# Editing a nanobody against an HTH tetR-type domain-containing protein

The starting design is a 117-residue nanobody that lays all three CDR loops against a mostly helical surface of its target, an HTH tetR-type domain-containing protein.

Target sequence: MPVDGRVARGDATRRIVLRRAVDIASVEGLDGLSLGRLATELDLSKSGVFALFGSKEELQLAAVETASAIFAENVVEPTLEVEQGIARLRALCANWLDYSERRVFPGGCFFFNTGAEFDARTGRVHDAVANASRAFAQFIRSTAVEARKAGHLRESVDVNRLAFELHALGRAANADSVMFGGTEPYALARAAITARLDAAAVP

Starting binder: EVQLVESGGGLVQPGGSLTLSCAASGFTIVFFVMAWYRQAPGKKRELVAYILRDGSADYMKSVKGRFTISRDNAKNSVYLQMNSLRAEDTAVYYCAAGYRPDRFKYWGQGTLVTVSS

The two are predicted to dock like this:
Amino acid sequence: MPVDGRVARGDATRRIVLRRAVDIASVEGLDGLSLGRLATELDLSKSGVFALFGSKEELQLAAVETASAIFAENVVEPTLEVEQGIARLRALCANWLDYSERRVFPGGCFFFNTGAEFDARTGRVHDAVANASRAFAQFIRSTAVEARKAGHLRESVDVNRLAFELHALGRAANADSVMFGGTEPYALARAAITARLDAAAVP
Amino acid sequence: EVQLVESGGGLVQPGGSLTLSCAASGFTIVFFVMAWYRQAPGKKRELVAYILRDGSADYMKSVKGRFTISRDNAKNSVYLQMNSLRAEDTAVYYCAAGYRPDRFKYWGQGTLVTVSS
Repeated sequence: MPVDGRVARGDATRRIVLRRAVDIASVEGLDGLSLGRLATELDLSKSGVFALFGSKEELQLAAVETASAIFAENVVEPTLEVEQGIARLRALCANWLDYSERRVFPGGCFFFNTGAEFDARTGRVHDAVANASRAFAQFIRSTAVEARKAGHLRESVDVNRLAFELHALGRAANADSVMFGGTEPYALARAAITARLDAAAVP
Repeated sequence: EVQLVESGGGLVQPGGSLTLSCAASGFTIVFFVMAWYRQAPGKKRELVAYILRDGSADYMKSVKGRFTISRDNAKNSVYLQMNSLRAEDTAVYYCAAGYRPDRFKYWGQGTLVTVSS
């Protein structure tokens, strides 16, 4: 685990494989991942790819971790650069819808799609997907809590209900756009989110 | 506004133990890979341990078996349990947060650990 030596070679190949894995999983699900398929598609030896992960389950867990990093870089990082309060809450919603609409993952939001795949299951992969989904729900809620503490939302606002409503609008936009195509669901969600936040905001 | 604040450093005798704490504010650590780094006088900053979002951890060779990194997402905190301390562990210890285990964006100011008779 030397800091510099491990990054230069093995980590680079692992990242390339995992980037392809998350893209496949976003469309076909985590069940659709195969070490052999990834090796063939990337022109790598099967034994080499197997040595990186060891099993399909470990590949699936690594894919969830990789998708979490990509999600955080596209949604969380730009949101945290906006000052705390309602501005950050507006930025969170905007960044999240943009991430879904731009197809940062080709199948839409990785976590909504893999969440539906694994929601009724048990095991390590279920737990990883559930924890990632819970973390995002908590991020929306905590951002709303801080906006109310800053005096930007009316004191009467139920931040748990607000967070649920904002999350639901983004989920619906992603689901409809992935299922039916087009970007109209995101336009509807943006309008609904704007109206909801304007209604919650202190005049 | 994003901040990491370390605590728990101090003077300890060889063979002793310390627990370092890192409290995060302005963000939730659930999205982050968390790490402890250290820097001894006149030396480069080096990675001691990191812990992934799912709790999986890895350690530099010289501390493996002696140090344990842990995270408590509910308390928005990360810990480093340091056992069997040696003079070579003397350093300023820094908490770090990033999105990947080799790229850390947010850093604390550090807490000094001195292992000395």

Residues are numbered sequentially along each chain, not by an antibody scheme. The structures and binding effects are all predictions and may be mistaken.

In CDR1, binder F31 rests in a hydrophobic patch formed by target V76, A135, F136 and F139. In CDR2, R53 makes a salt bridge with target E65. CDR3 covers an acidic stretch, where Y99 lies against target A72, E73 and E77, R100 pairs with target E73, and K105 pairs with target E77 and E81.

Each mutant is built on and compared with the reference, meaning the best design so far.

## 1. T28I

If the binder is given T28I, it is predicted to bind the target better. The CDR1 threonine only grazes target F139, whereas isoleucine packs against both Q138 and F139. The larger side chain probably reaches this helix more fully. The mutant becomes the reference.

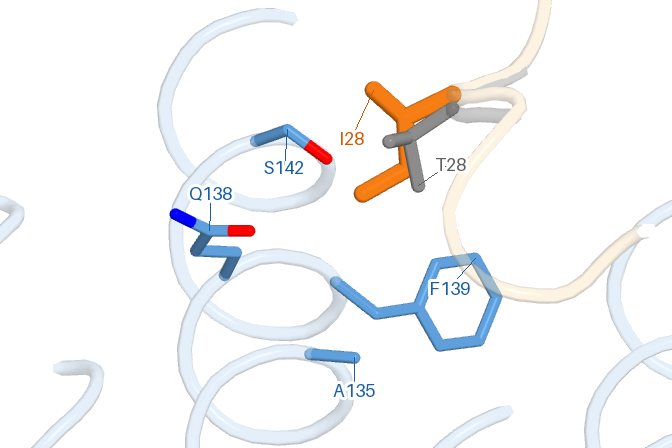
T28I with the old side chain in gray, the new one in orange, and target A135, Q138, F139 and S142 in blue. Here and below, any dashes link polar atoms that lie close in one sampled model; the text goes by what most predictions agree on, which may be fewer bonds.

## 2. D58E

The D58E edit is modelled as neutral for binding. Neither acid at this CDR2 position keeps a contact with the target, so the extra length appears to buy nothing. The reference keeps D58.

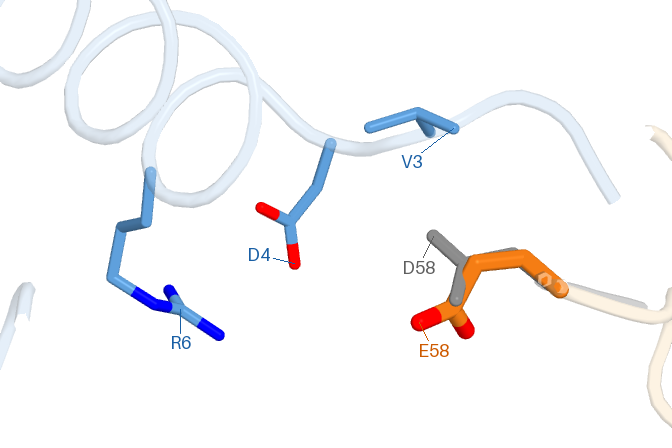
D58E, shown with target V3, D4 and R6.

## 3. F31R

The binder is changed by F31R, and a large impairment of binding is predicted. In the reference, F31 nestles among target F71, V76, A135, F136 and F139. The mutant cannot be placed reliably, so its contacts are unknown, but burying a charge in so nonpolar a patch would presumably be costly. The edit is dropped.

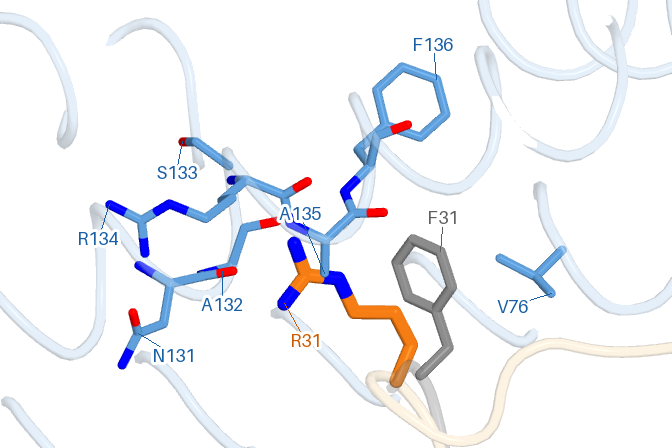
F31R laid onto the reference pose, with target residues including V76, A135 and F136.

## 4. R53L

Following R53L, the modelled complex shows severely impaired binding. The CDR2 arginine pairs with target E65 and lies along S68 and A69, while the mutant has no dependable pose. Leucine cannot form a salt bridge, which suggests that this charge pair is an anchor. R53 stays.

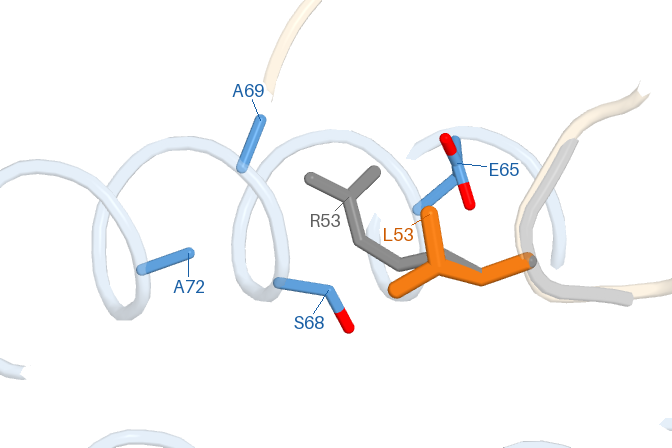
R53L laid onto the reference pose, with target E65, S68, A69 and A72.

## 5. D58T

Given D58T, the binder is expected to bind much as before. Threonine, like aspartate, finds no lasting partner on the target. Elsewhere, binder I28 picks up packing against target S142, to no evident benefit. The reference is unchanged.

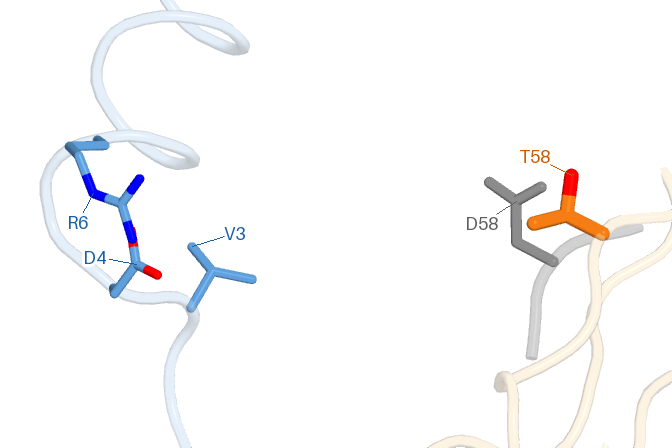
D58T, shown with target V3, D4 and R6.

## 6. Y59I

The Y59I edit is neutral for predicted binding. This position at the end of CDR2 holds no stable target contact with either the aromatic ring or the branched side chain, which may explain the tolerance. Y59 is retained.

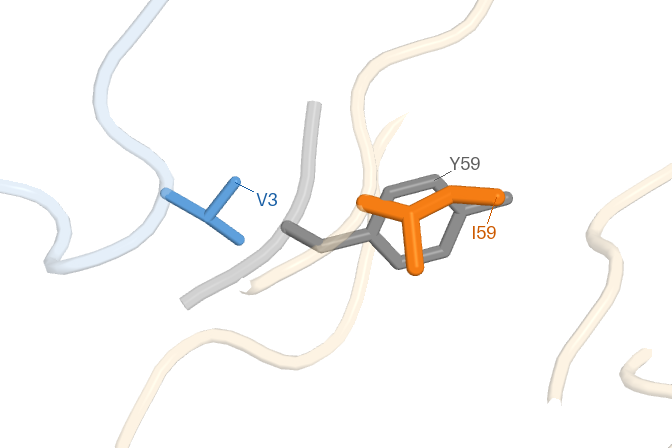
Y59I, shown with target V3.

## 7. F31Y

The binder takes F31Y, and computed binding is impaired. Tyrosine touches the same hydrophobic patch as phenylalanine and adds a hydrogen bond to the backbone of target F136, while binder K105 loses its packing against target E77. The new bond may not repay the cost of stripping water from the hydroxyl. The edit is discarded.

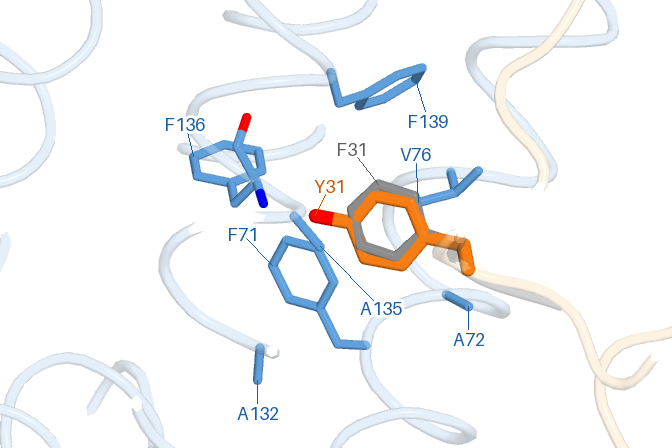
F31Y with target residues including F71, V76, F136 and F139.

## 8. Y59M

Following Y59M, the complex shows essentially unchanged binding in the prediction. The binder shifts on the target, but neither tyrosine nor the flexible methionine engages it steadily. The reference stands.

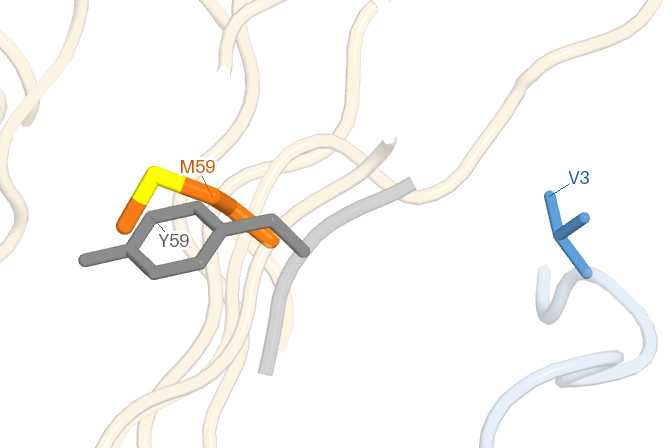
Y59M, shown with target V3.

## 9. D54V

With D54V, the binder is expected to bind better. The CDR2 aspartate has no regular partner, whereas valine packs against target V64, E65 and A128 and makes a backbone hydrogen bond to E65. Nonpolar packing probably helps, as may removing a negative charge near that glutamate.

The pose also moves. Binder R53 gains packing and a backbone hydrogen bond with target E65, and binder R103 gains a salt bridge with target E77. In CDR1, G26 loses a backbone hydrogen bond to target R88, and F27 and F32 come away from target L80. The benefit may therefore reflect this whole rearrangement. The mutant, carrying T28I and D54V, becomes the reference.

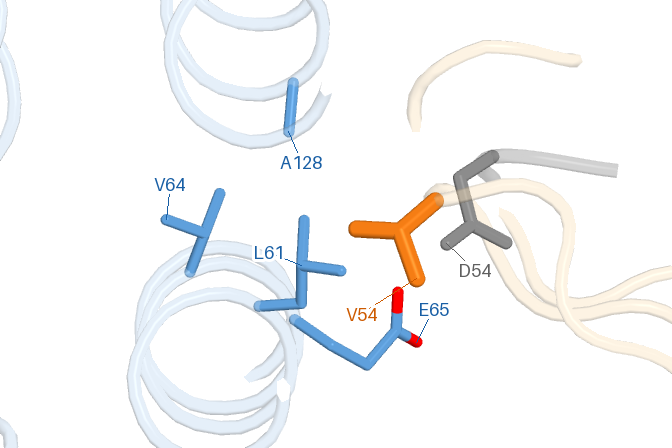
D54V with target L61, V64, E65 and A128.

## 10. A57T

The A57T edit is computed to be neutral for binding. Alanine at this CDR2 position makes no persistent target contact, and the larger, more polar threonine adds none. The edit is not kept.

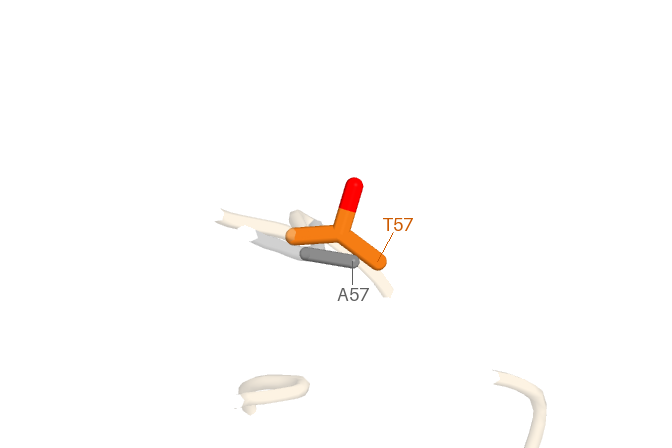
A57T, with no target residue near enough to be drawn.

## 11. D102Y

The binder is changed by D102Y, and what follows is weaker predicted binding. In the current reference, D102 in CDR3 forms a salt bridge with target R15. Tyrosine gives that up without settling against anything else, and the bridge from binder R103 to target E77 also disappears. These lost charge pairs are the likely cause, and D102 stays.

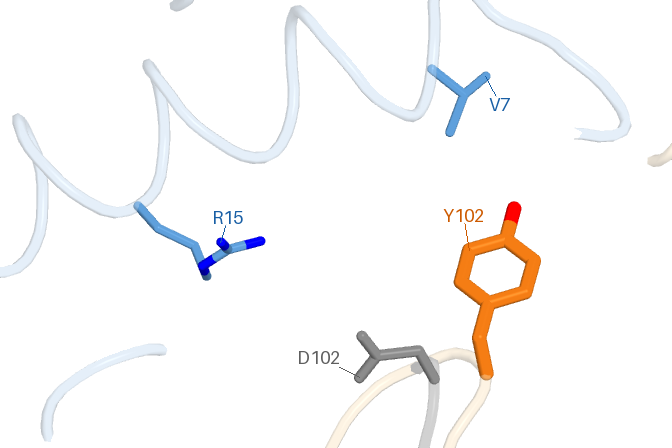
D102Y with target V7 and R15.

## 12. D58E

Following D58E, now on the reference that carries V54, modelled binding is about the same. Once again, neither aspartate nor glutamate holds on to the target. The edit is left out.

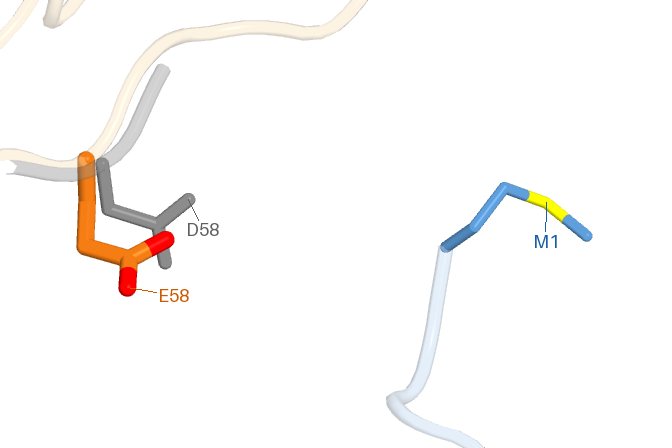
D58E, shown with target M1.

## 13. V30G

If the binder is given V30G, it is predicted to bind more strongly. The CDR1 valine packs against target A135, which glycine hardly reaches. Binder I28 now takes up contact with A135 and leaves target Q138. Removing the side chain may let the loop settle more comfortably, although the contacts alone do not explain the gain. V30G joins T28I and D54V in the reference.

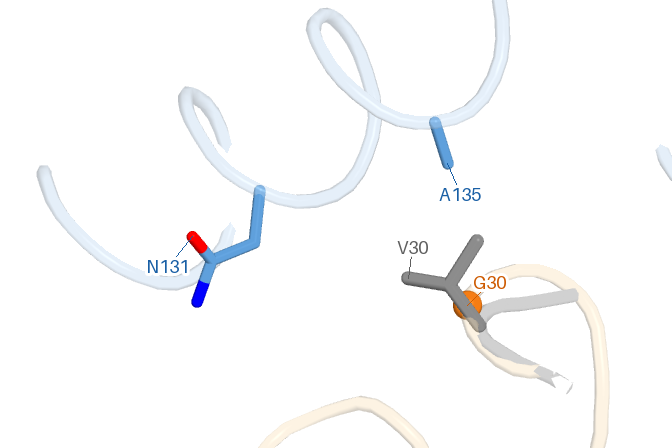
V30G with target N131 and A135.

## 14. S56N

The S56N edit has little effect on computed binding. The CDR2 serine merely brushes target R124, while asparagine hydrogen-bonds to target E58 and R124, and binder V54 gains packing against target L61. The new hydrogen bonds may only replace ones that these polar groups already make with water. S56 is retained.

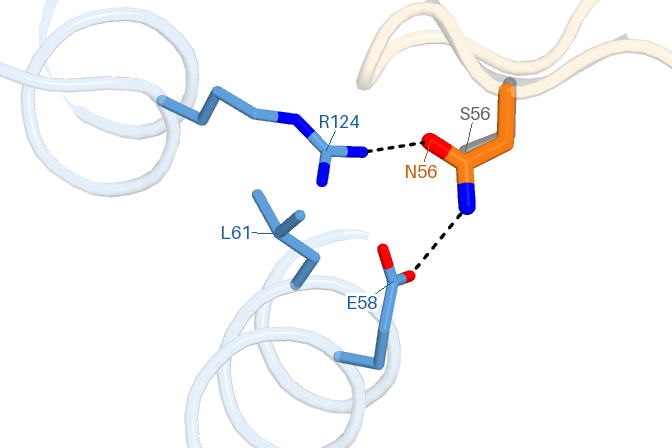
S56N with target E58, L61 and R124.

## 15. I28H

The binder receives I28H, with no net effect on predicted binding. Isoleucine lies against target A135 and F139. Histidine instead packs against target Q138 and F139 and hydrogen-bonds to S142 and the Q138 backbone. Both residues are larger than the original threonine, so reach may matter more here than polarity. The reference keeps I28.

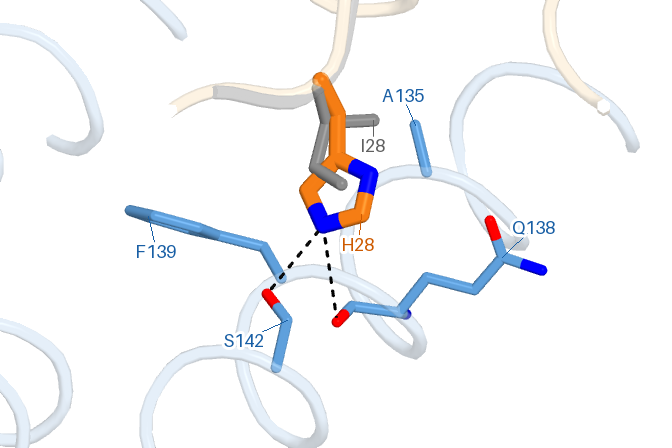
I28H with target A135, Q138, F139 and S142.

## 16. F31V

Following F31V, the modelled complex binds about as well as the reference. Valine keeps contact with target V76 and A135 but falls short of F71, F136 and F139. Meanwhile, binder Y99 gains packing against target V76, and binder I28 trades target A135 for Q138 and S142. A smaller nonpolar residue thus seems acceptable, at least in this background, perhaps because other side chains compensate. F31 stays.

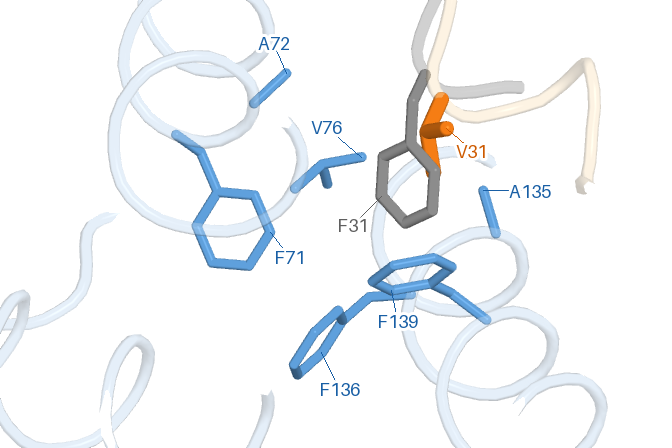
F31V with target residues including F71, V76, A135 and F139.

## 17. A57T

Given A57T on the reference that now includes G30, the binder is expected to bind no differently. As before, neither side chain has a steady contact with the target. The edit is not carried forward.

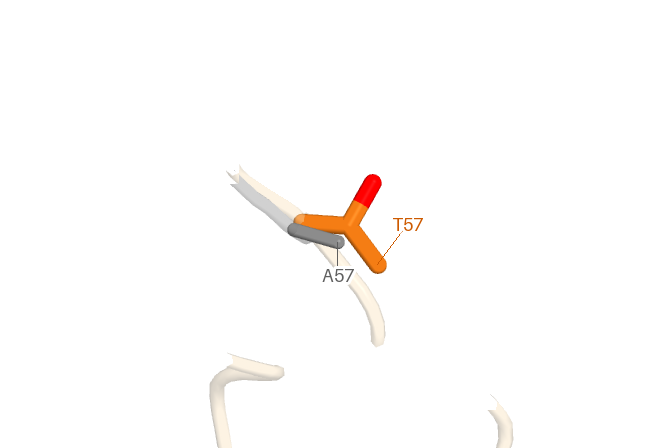
A57T, with no target residue within drawing range.

## 18. Y50F

The Y50F edit is predicted to be neutral for binding. With or without its hydroxyl, this CDR2 ring only skims target V3, so the hydroxyl appears dispensable. Binder I28 regains packing against target Q138 without a clear effect. The reference is unchanged.

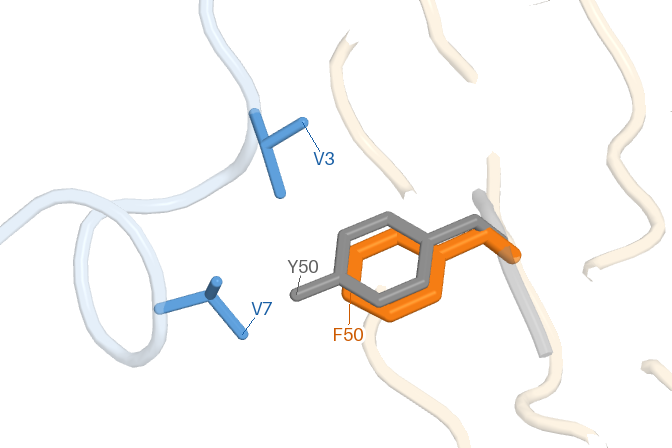
Y50F with target V3 and V7.

## The final design

The best design is mutant 13, which carries T28I, V30G and D54V. It is predicted to bind far better than the starting design, and its interface is modelled with confidence.

Final binder: EVQLVESGGGLVQPGGSLTLSCAASGFIIGFFVMAWYRQAPGKKRELVAYILRVGSADYMKSVKGRFTISRDNAKNSVYLQMNSLRAEDTAVYYCAAGYRPDRFKYWGQGTLVTVSS

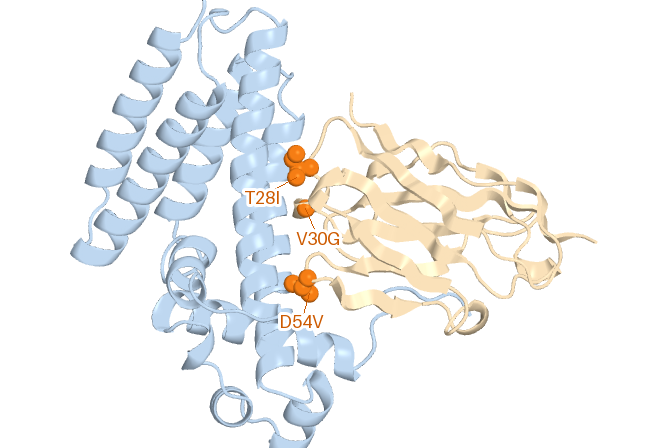
The whole final complex, with the target in pale blue, the binder in pale orange and the side chains that differ from the start as orange spheres.

## What this target wants from a binder

The predictions favor a nonpolar side chain at binder position 31, facing the patch around target V76 and A135. Phenylalanine serves, as does valine in the final background, while tyrosine and especially arginine are best avoided. Nearby, they favor isoleucine or histidine at position 28 to reach target F139, and glycine over valine at position 30.

Around target E65, the favored binder residues are R53 for its salt bridge and V54, a small hydrophobic residue in place of an acid. Leucine at position 53 carries a large predicted cost. In CDR3, the predictions favor keeping acidic D102 opposite target R15 over replacing it with tyrosine. Binder Y99, R100 and K105 cover target E73, E77 and E81 in both the starting and final models, though no mutant tests them.

The edits tried at binder positions 50 and 56 to 59 leave predicted binding about the same, even where they add hydrogen bonds. Overall, the models favor keeping the hydrophobic patch matched with nonpolar side chains and preserving the charge pairs at binder R53 and D102.